Nanobody variants against bacterial NADH-quinone oxidoreductase subunit I

Target, NADH-quinone oxidoreductase subunit I (possibly a single domain of it): MEKESTTKTPPKIKGEVFIKKERCKGCGFCIQFCPSKVLAFSKEFNEKGYHFPEAVNPDACIGCNLCGLYCPDFAIFSVREKKSK

Starting nanobody, numbered sequentially along the chain: QVQLVESGGGLVQAGGSLRLSCAASGLTSSIHIEGWFRQAPGKEREFVAAIARHGGTAYADSVKGRFTISRDNSKNTQYLQMNSLKPEDTAVYYCAALRRYGYYYYGGILYWGQGTQVTVSS

Predicted structure:
């Protein structure tokens, strides 16, 4: 039985990222240090005039919370999901 | 408080190199990330490179392979080695340092240097 589809298997450990876009001042550390490349800047601006992160690849998140640790604004964090459903 | 002082900017011909320095003073033990941003006239400030205390380095795609960030812990100084410079690299370069509020808190203060001009002529 061939299971060759394209490819990217989801990570065994799954996380979820939470973004509070109006806190963000646009430094980009969360995007640049994300090991799973979950995040990219939105093309939109928040009310403060900054581009903020969006989850463009949310299924790749592993819940490591580097984004939260590296955010000066507490605008983003991630957690591991407790249930694998 | 943290104070950051940049140096090393200047005028250089395309293909040349510069090394920027950013010396940190004050409450430097709680600095978690150090890095560089740049802003060209009429453009938004953009990320260039950063080095994290607990981890490796990150670079903007436009500078990967040409720029290298490093630090000298004994001098509380980070460096940006910029090789193979292009006119598109012309900007004011700002060093930055993220100091966390505390052991159990998220968030912190992102400190900025005054900026140093880098101009790459063709």
């Amino acid at each position: 039985m061939e299971k060759e589809s394209t490819t990217k298997t989801p990570p065994k450990i799954k996380g979820e990222v939470f973004i509070k876009k109006e806190r963000c001042k646009g430094c980009g550390f969360c995007i640049q240090f994300c090991p799973s490349k979950v995040l990219a800047f939105s093309k939109e601006f928040n009310e403060k005039g900054y581009h903020f992160p969006e989850a463009v690849n949310p299924d790749a998140c592993i819940g490591c919370n580097l984004c939260g640790l590296y955010c000066p604004d507490f605008a983003i964090f991630s957690v591991r999901e407790k249930k694998s459903k | 408080q943290v104070q950051l002082v940049e140096s090393g900017g200047g005028l250089v011909q395309a293909g040349g190199s510069l090394r920027l320095s950013c010396a940190a003073s004050g409450l430097t033990s709680s600095i978690h990330i150090e890095g560089w941003f740049r802003q060209a006239p009429g453009k938004e400030r953009e990320f260039v490179a950063a080095i994290a205390r607990h981890g490796g380095t990150a670079y903007a795609d436009s500078v990967k392979g040409r720029f290298t960030i490093s630090r000298d812990n004994s001098k509380n100084t980070q460096y940006l080695q910029m090789n193979s410079l292009k006119p598109e690299d012309t900007a004011v370069y700002y060093c930055a340092a993220l100091r966390r509020y505390g052991y159990y808190y998220y968030g912190g203060i992102l400190y900025w240097g005054q900026g140093t001009q880098v101009t790459v002529s063709s």

All structures and effects on binding below were estimates from structure prediction, and none was measured.

1. According to the structural model, I33V left binding to the target about the same. In the starting nanobody, which served as the initial working design, I33 of CDR1 lay against the target's helical aromatic residues F29, F33 and Y70. Valine, also branched and nonpolar but one carbon shorter, reached the same partners, which probably explained the small effect. Elsewhere, the binder's framework residue E44 lost its packing against target F45 at no evident cost. The replacement was not carried forward.

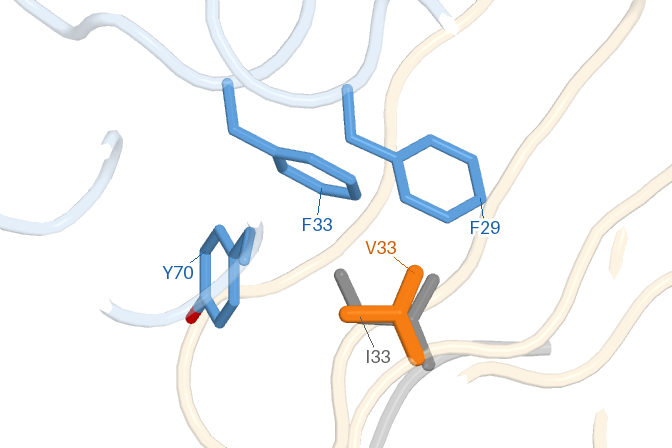
I33V with target F29, F33 and Y70, showing the old side chain in gray, the new one in orange and the target's residues in blue. Dashes in these pictures mark polar contacts in a single prediction; the text follows the consensus of the predictions, so the two can differ.

2. With R100L in place, the working design was predicted to remain the better binder. R100, in CDR3, had only grazed target L69, whereas leucine packed against it. Pairing two leucines looked reasonable locally, but the backbone hydrogen bond between binder G108 and target P72 disappeared. The added nonpolar contact may not have made up for a disturbed loop and the loss of arginine's polar end. R100 was retained.

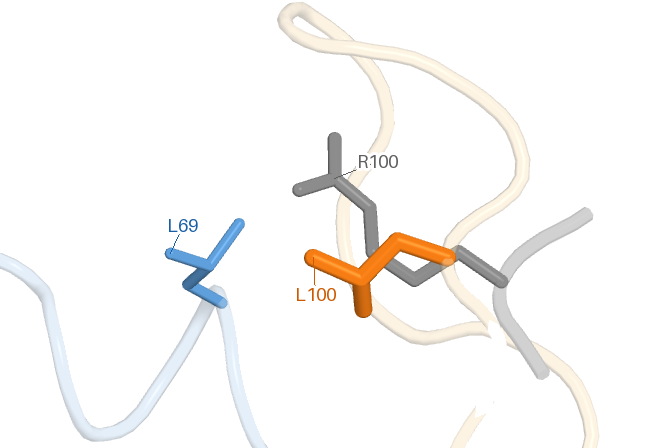
R100L beside target L69.

3. G107R was computed to be unfavorable for binding. G107 of CDR3 sat at the edge of contact with the target loop residues C71, P72 and F74, and the arginine found no stable partner. Binder R100 gained hydrogen bonds to the backbone of target L69 and C71, while binder G108 lost its bond to P72. Glycine allows backbone angles that are difficult for other residues, so the replacement may have reshaped the loop without contributing a contact of its own. It was dropped.

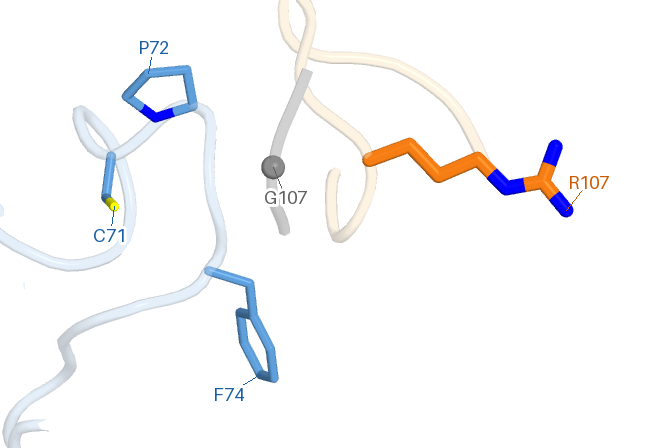
G107R near target C71, P72 and F74.

4. Relative to the working design, H32L made the nanobody a better binder in the prediction. The histidine in CDR1 had rested on target Y70, and the leucine settled on neighboring L69, a good chemical match for an aliphatic side chain. The backbone pairing of CDR3 changed too: binder G107 formed a hydrogen bond with target G68, and the bond from binder G108 to P72 was lost. The gain could have come from the new packing, the new bond or both, and it showed that losing the P72 bond was not always decisive. This variant became the working design.

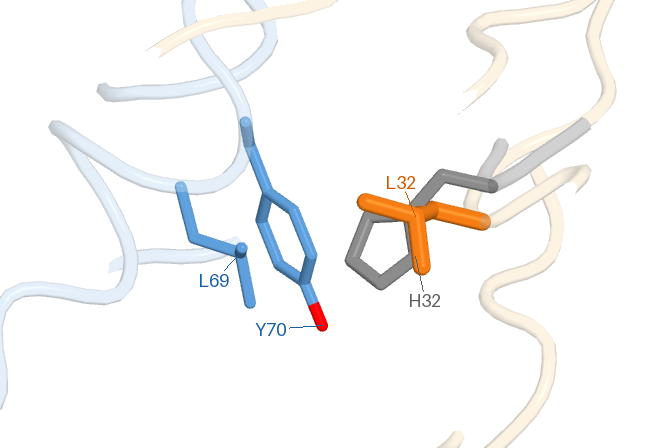
H32L with target L69 and Y70.

5. In the structural model, L98P sharply decreased binding to the target. L98 of CDR3 had packed against target F29, Y70 and P72, bridging helical and loop parts of the site. The proline variant could not be placed on the target with confidence, so its contacts were unknown. Proline has a shorter reach, restricts the backbone and lacks an amide hydrogen, any of which could have been harmful at the base of CDR3. The working design kept L98.

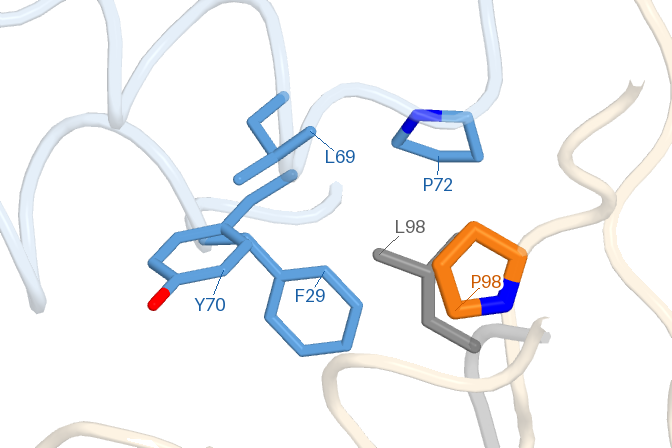
L98P with target F29, L69, Y70 and P72.

6. Once A52T was introduced, the working design was predicted to be outperformed as a binder. Both the alanine and the threonine at this CDR2 position packed on target F33. Threonine adds a methyl and a hydroxyl group while staying compact, and it may have filled the space beside the aromatic ring more fully. No new partner appeared, however, so the contacts alone did not explain the improvement. The working design now carried H32L+A52T.

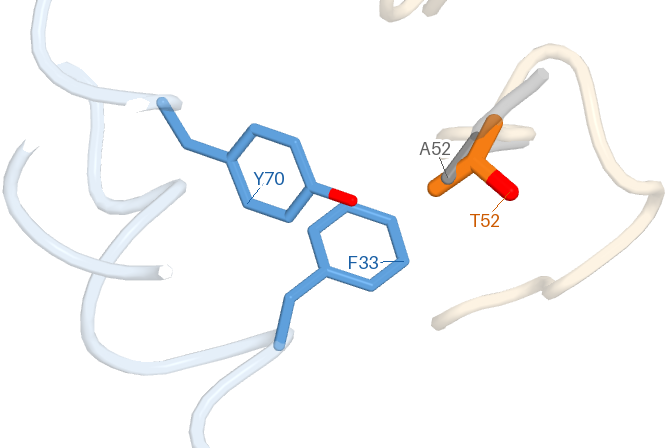
A52T near target F33 and Y70.

7. A58Y was predicted to be highly unfavorable for binding. A58, in CDR2, had held its methyl group against the target's helical residues Q32 and F33. With tyrosine there, the model gave no reliable arrangement of the complex. An alanine that already touches a helix may have little room to grow, and a large ring could have kept the surfaces apart. The variant was set aside.

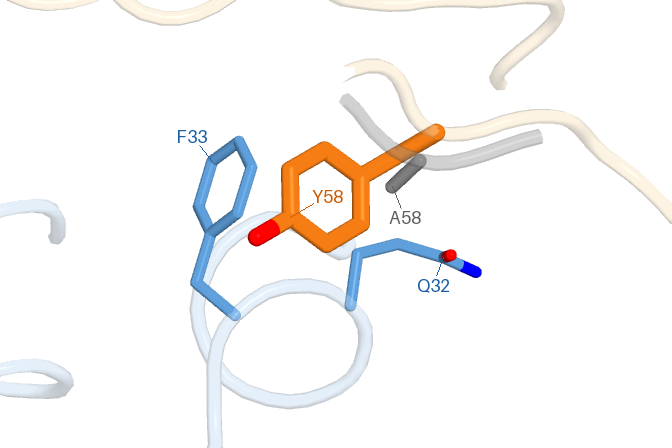
A58Y with target Q32 and F33.

8. Compared with the working design, A58L made the nanobody a much poorer binder in the model. Alanine's packing on target Q32 and F33 again gave way to a complex too uncertain to interpret. Leucine is nonpolar and has neither a ring nor a hydroxyl, so the feature it shared with tyrosine, greater bulk than alanine, was the likeliest problem. A58 stayed.

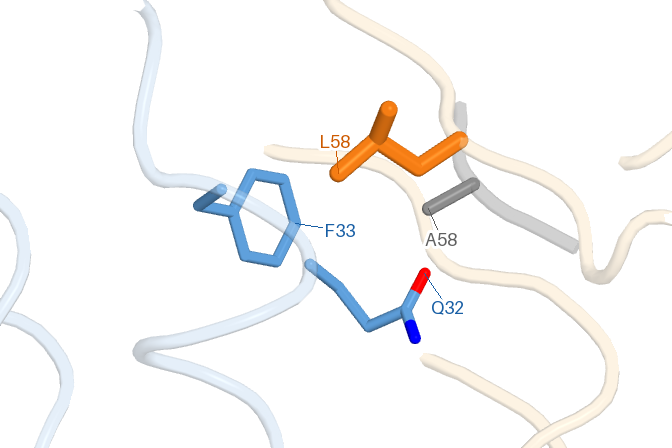
A58L with target Q32 and F33.

9. The structural model indicated that L32G greatly decreased binding to the target. Binder L32 had packed on target L69, and glycine made no lasting contact. Histidine and leucine had each reached the target helix from this position, and both were predicted to do better than glycine. CDR1 therefore seemed to need a side chain here, although glycine's extra flexibility may also have contributed. L32 was kept.

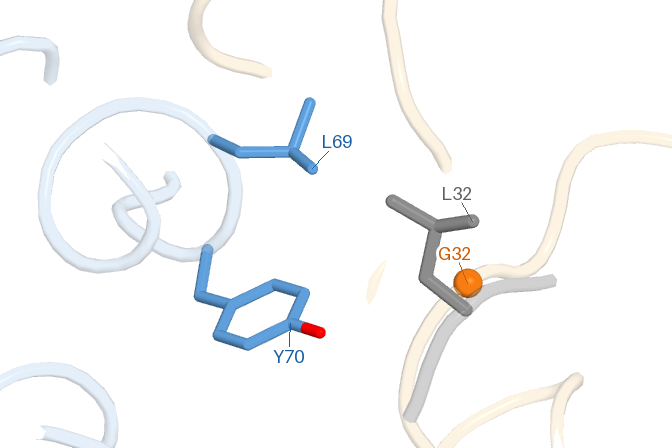
L32G near target L69 and Y70.

10. If L110S were adopted, the prediction was that the working design would remain by far the better binder. L110 of CDR3 had lain against target F29 and P72, both of which offer nonpolar rings. The serine variant yielded no trustworthy binding geometry. A short, polar side chain would be expected to cover those rings poorly, which suggested that the leucine was an important hydrophobic anchor. The replacement was rejected.

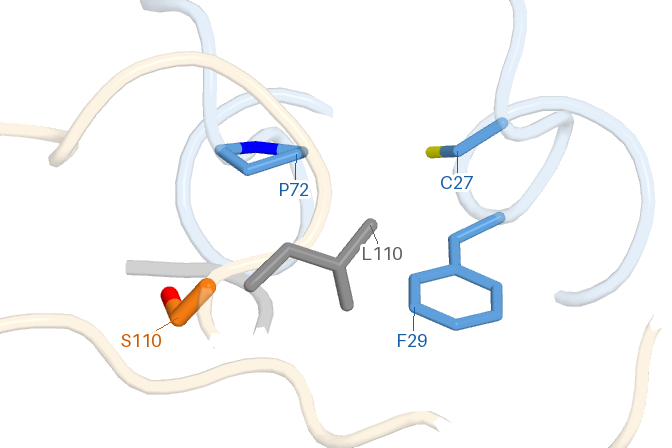
L110S with target C27, F29 and P72, the variant laid onto the earlier design's pose.

11. G56Y was computed to be roughly neutral for binding. G56 of CDR2 only brushed target F33, and tyrosine did no more despite its size. The position appeared to lie on the rim of the interface, where a ring could be accommodated without finding anything to pack against. The working design was left unchanged.

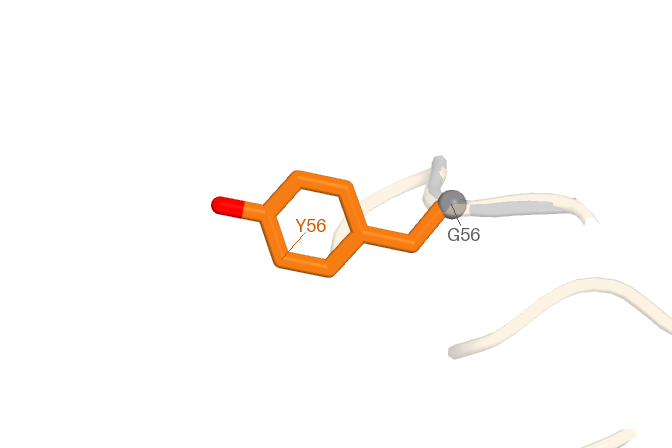
G56Y, with no target residue close enough to be drawn.

12. Relative to the working design, G108Y gave a far poorer predicted binder. In the working design, this CDR3 glycine made only marginal contact with target P72. Tyrosine packed on target L69 and P72 and hydrogen-bonded to the backbone of L69, while binder E44 lost its packing on target F45. The contacts did not readily explain so large a drop, since the new ones looked useful and the E44 contact had been lost harmlessly with I33V. The loop may have been strained by giving up its glycine, and G108 was retained.

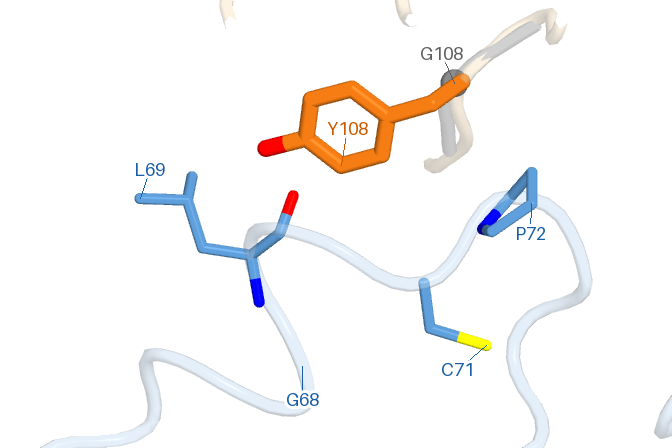
G108Y with target G68, L69, C71 and P72.

13. According to the model, I51G strongly decreased binding to the target. I51 of CDR2 had scarcely reached target F33, glycine made no steady contact, and the nanobody shifted on the target. So slight a contact was unlikely to account for the result. In nanobodies this isoleucine usually points inward and supports CDR2, so its removal may have unsettled binder A50 and T52, both of which packed on F33. The variant was not taken further.

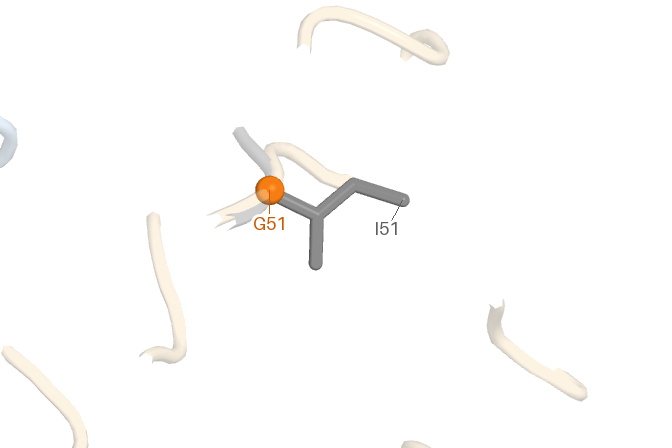
I51G, with the old binder laid onto the new pose and no target residue close enough to be drawn.

14. With L98Y introduced, the working design was expected to be surpassed as a binder. Leucine had packed on target F29, Y70 and P72. Tyrosine gave up F29, kept Y70 and P72, added packing on C71, and formed hydrogen bonds to the backbone of L69 and C71. Binder T52 also reached target Y70, and binder G108 regained its backbone bond with P72. Tyrosine probably suited this spot because its ring preserved nonpolar packing while its hydroxyl could engage exposed backbone where the helix gave way to a loop. The working design became H32L+A52T+L98Y.

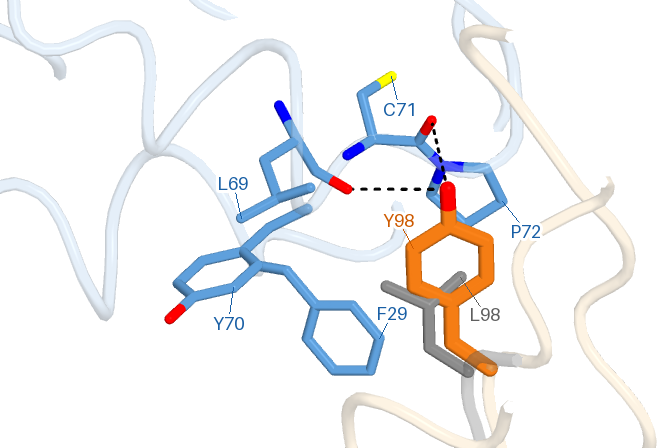
L98Y with target F29, L69, Y70, C71 and P72.

15. G107I was modelled as very unfavorable for binding. The glycine had been in light contact with target C71, P72 and F74, and isoleucine held no steady contact. Binder Y106 came off target F74 and binder G108 lost its bond to P72, although binder R100 gained hydrogen bonds to the backbone of target G68 and L69. This resembled the rearrangement with G107R. Since a charged and a nonpolar side chain had both fared poorly, the loop probably depended on glycine's small size or backbone freedom. G107 remained.

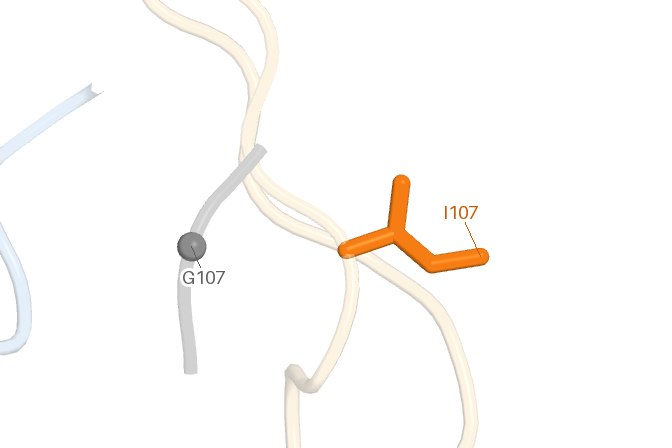
G107I, with the old binder laid onto the new pose and no target residue close enough to be drawn.

16. Set against the working design, G108D made the nanobody a much weaker binder in the prediction. The backbone hydrogen bond from G108 to target P72 was lost, and aspartate only skimmed target K25 and P72, forming no salt bridge with the lysine. Binder Y106 again left target F74, while binder R100 bonded to the backbone of target G68. Together with G108Y, this suggested that the position needed glycine to hold CDR3 in a suitable shape. The replacement was discarded.

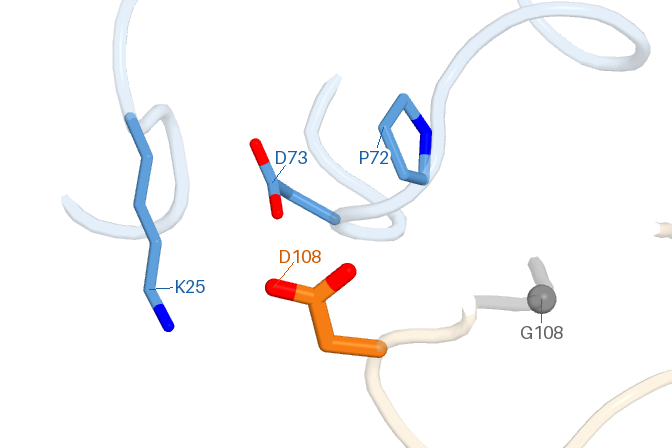
G108D with target K25, P72 and D73, the old binder laid onto the new pose.

The best design overall carried H32L+A52T+L98Y. It was predicted to bind far better than the starting nanobody, and its interface was modelled with confidence.

Final nanobody: QVQLVESGGGLVQAGGSLRLSCAASGLTSSILIEGWFRQAPGKEREFVAAITRHGGTAYADSVKGRFTISRDNSKNTQYLQMNSLKPEDTAVYYCAAYRRYGYYYYGGILYWGQGTQVTVSS

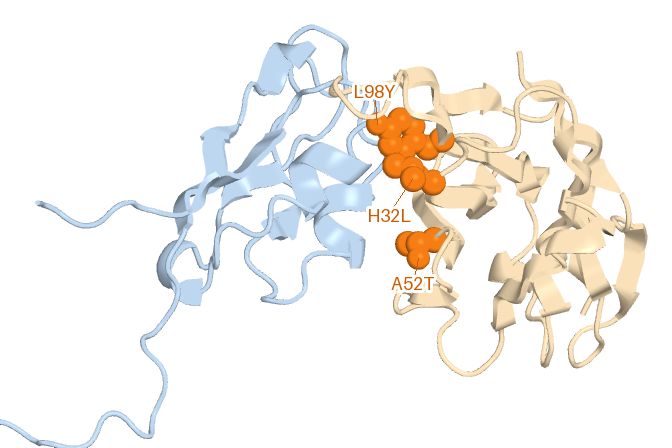
The whole final complex, with the target in pale blue, the binder in pale orange and the side chains that differ from the start as orange spheres.

Taken together, the predictions favored a binder that covered the target's F29, F33, L69, Y70 and P72 with well-fitted, mostly nonpolar side chains. On the binder, that meant leucine at 32 against L69, isoleucine or valine at 33 against the aromatic cluster, and leucine at 110 across F29 and P72. Position 98 did best with tyrosine, which combined packing with hydrogen bonds to the target backbone. The face around target Q32 and F33 suited compact residues, with threonine at binder position 52 and alanine at 58. Binder F37, E44, F47, A50 and Y106 also contributed to the modelled interface, the last through a hydrogen bond to target N65 and packing on F74, but none of them was varied.

The predictions argued against bulk at binder position 58, proline at 98, leucine in place of R100, and trimming L32, I51 or L110 to glycine or serine as tried here. They also favored keeping both G107 and G108, since every replacement there lowered predicted binding, even when new hydrogen bonds appeared. Added contacts seemed to help only when the loops could still sit well against the target.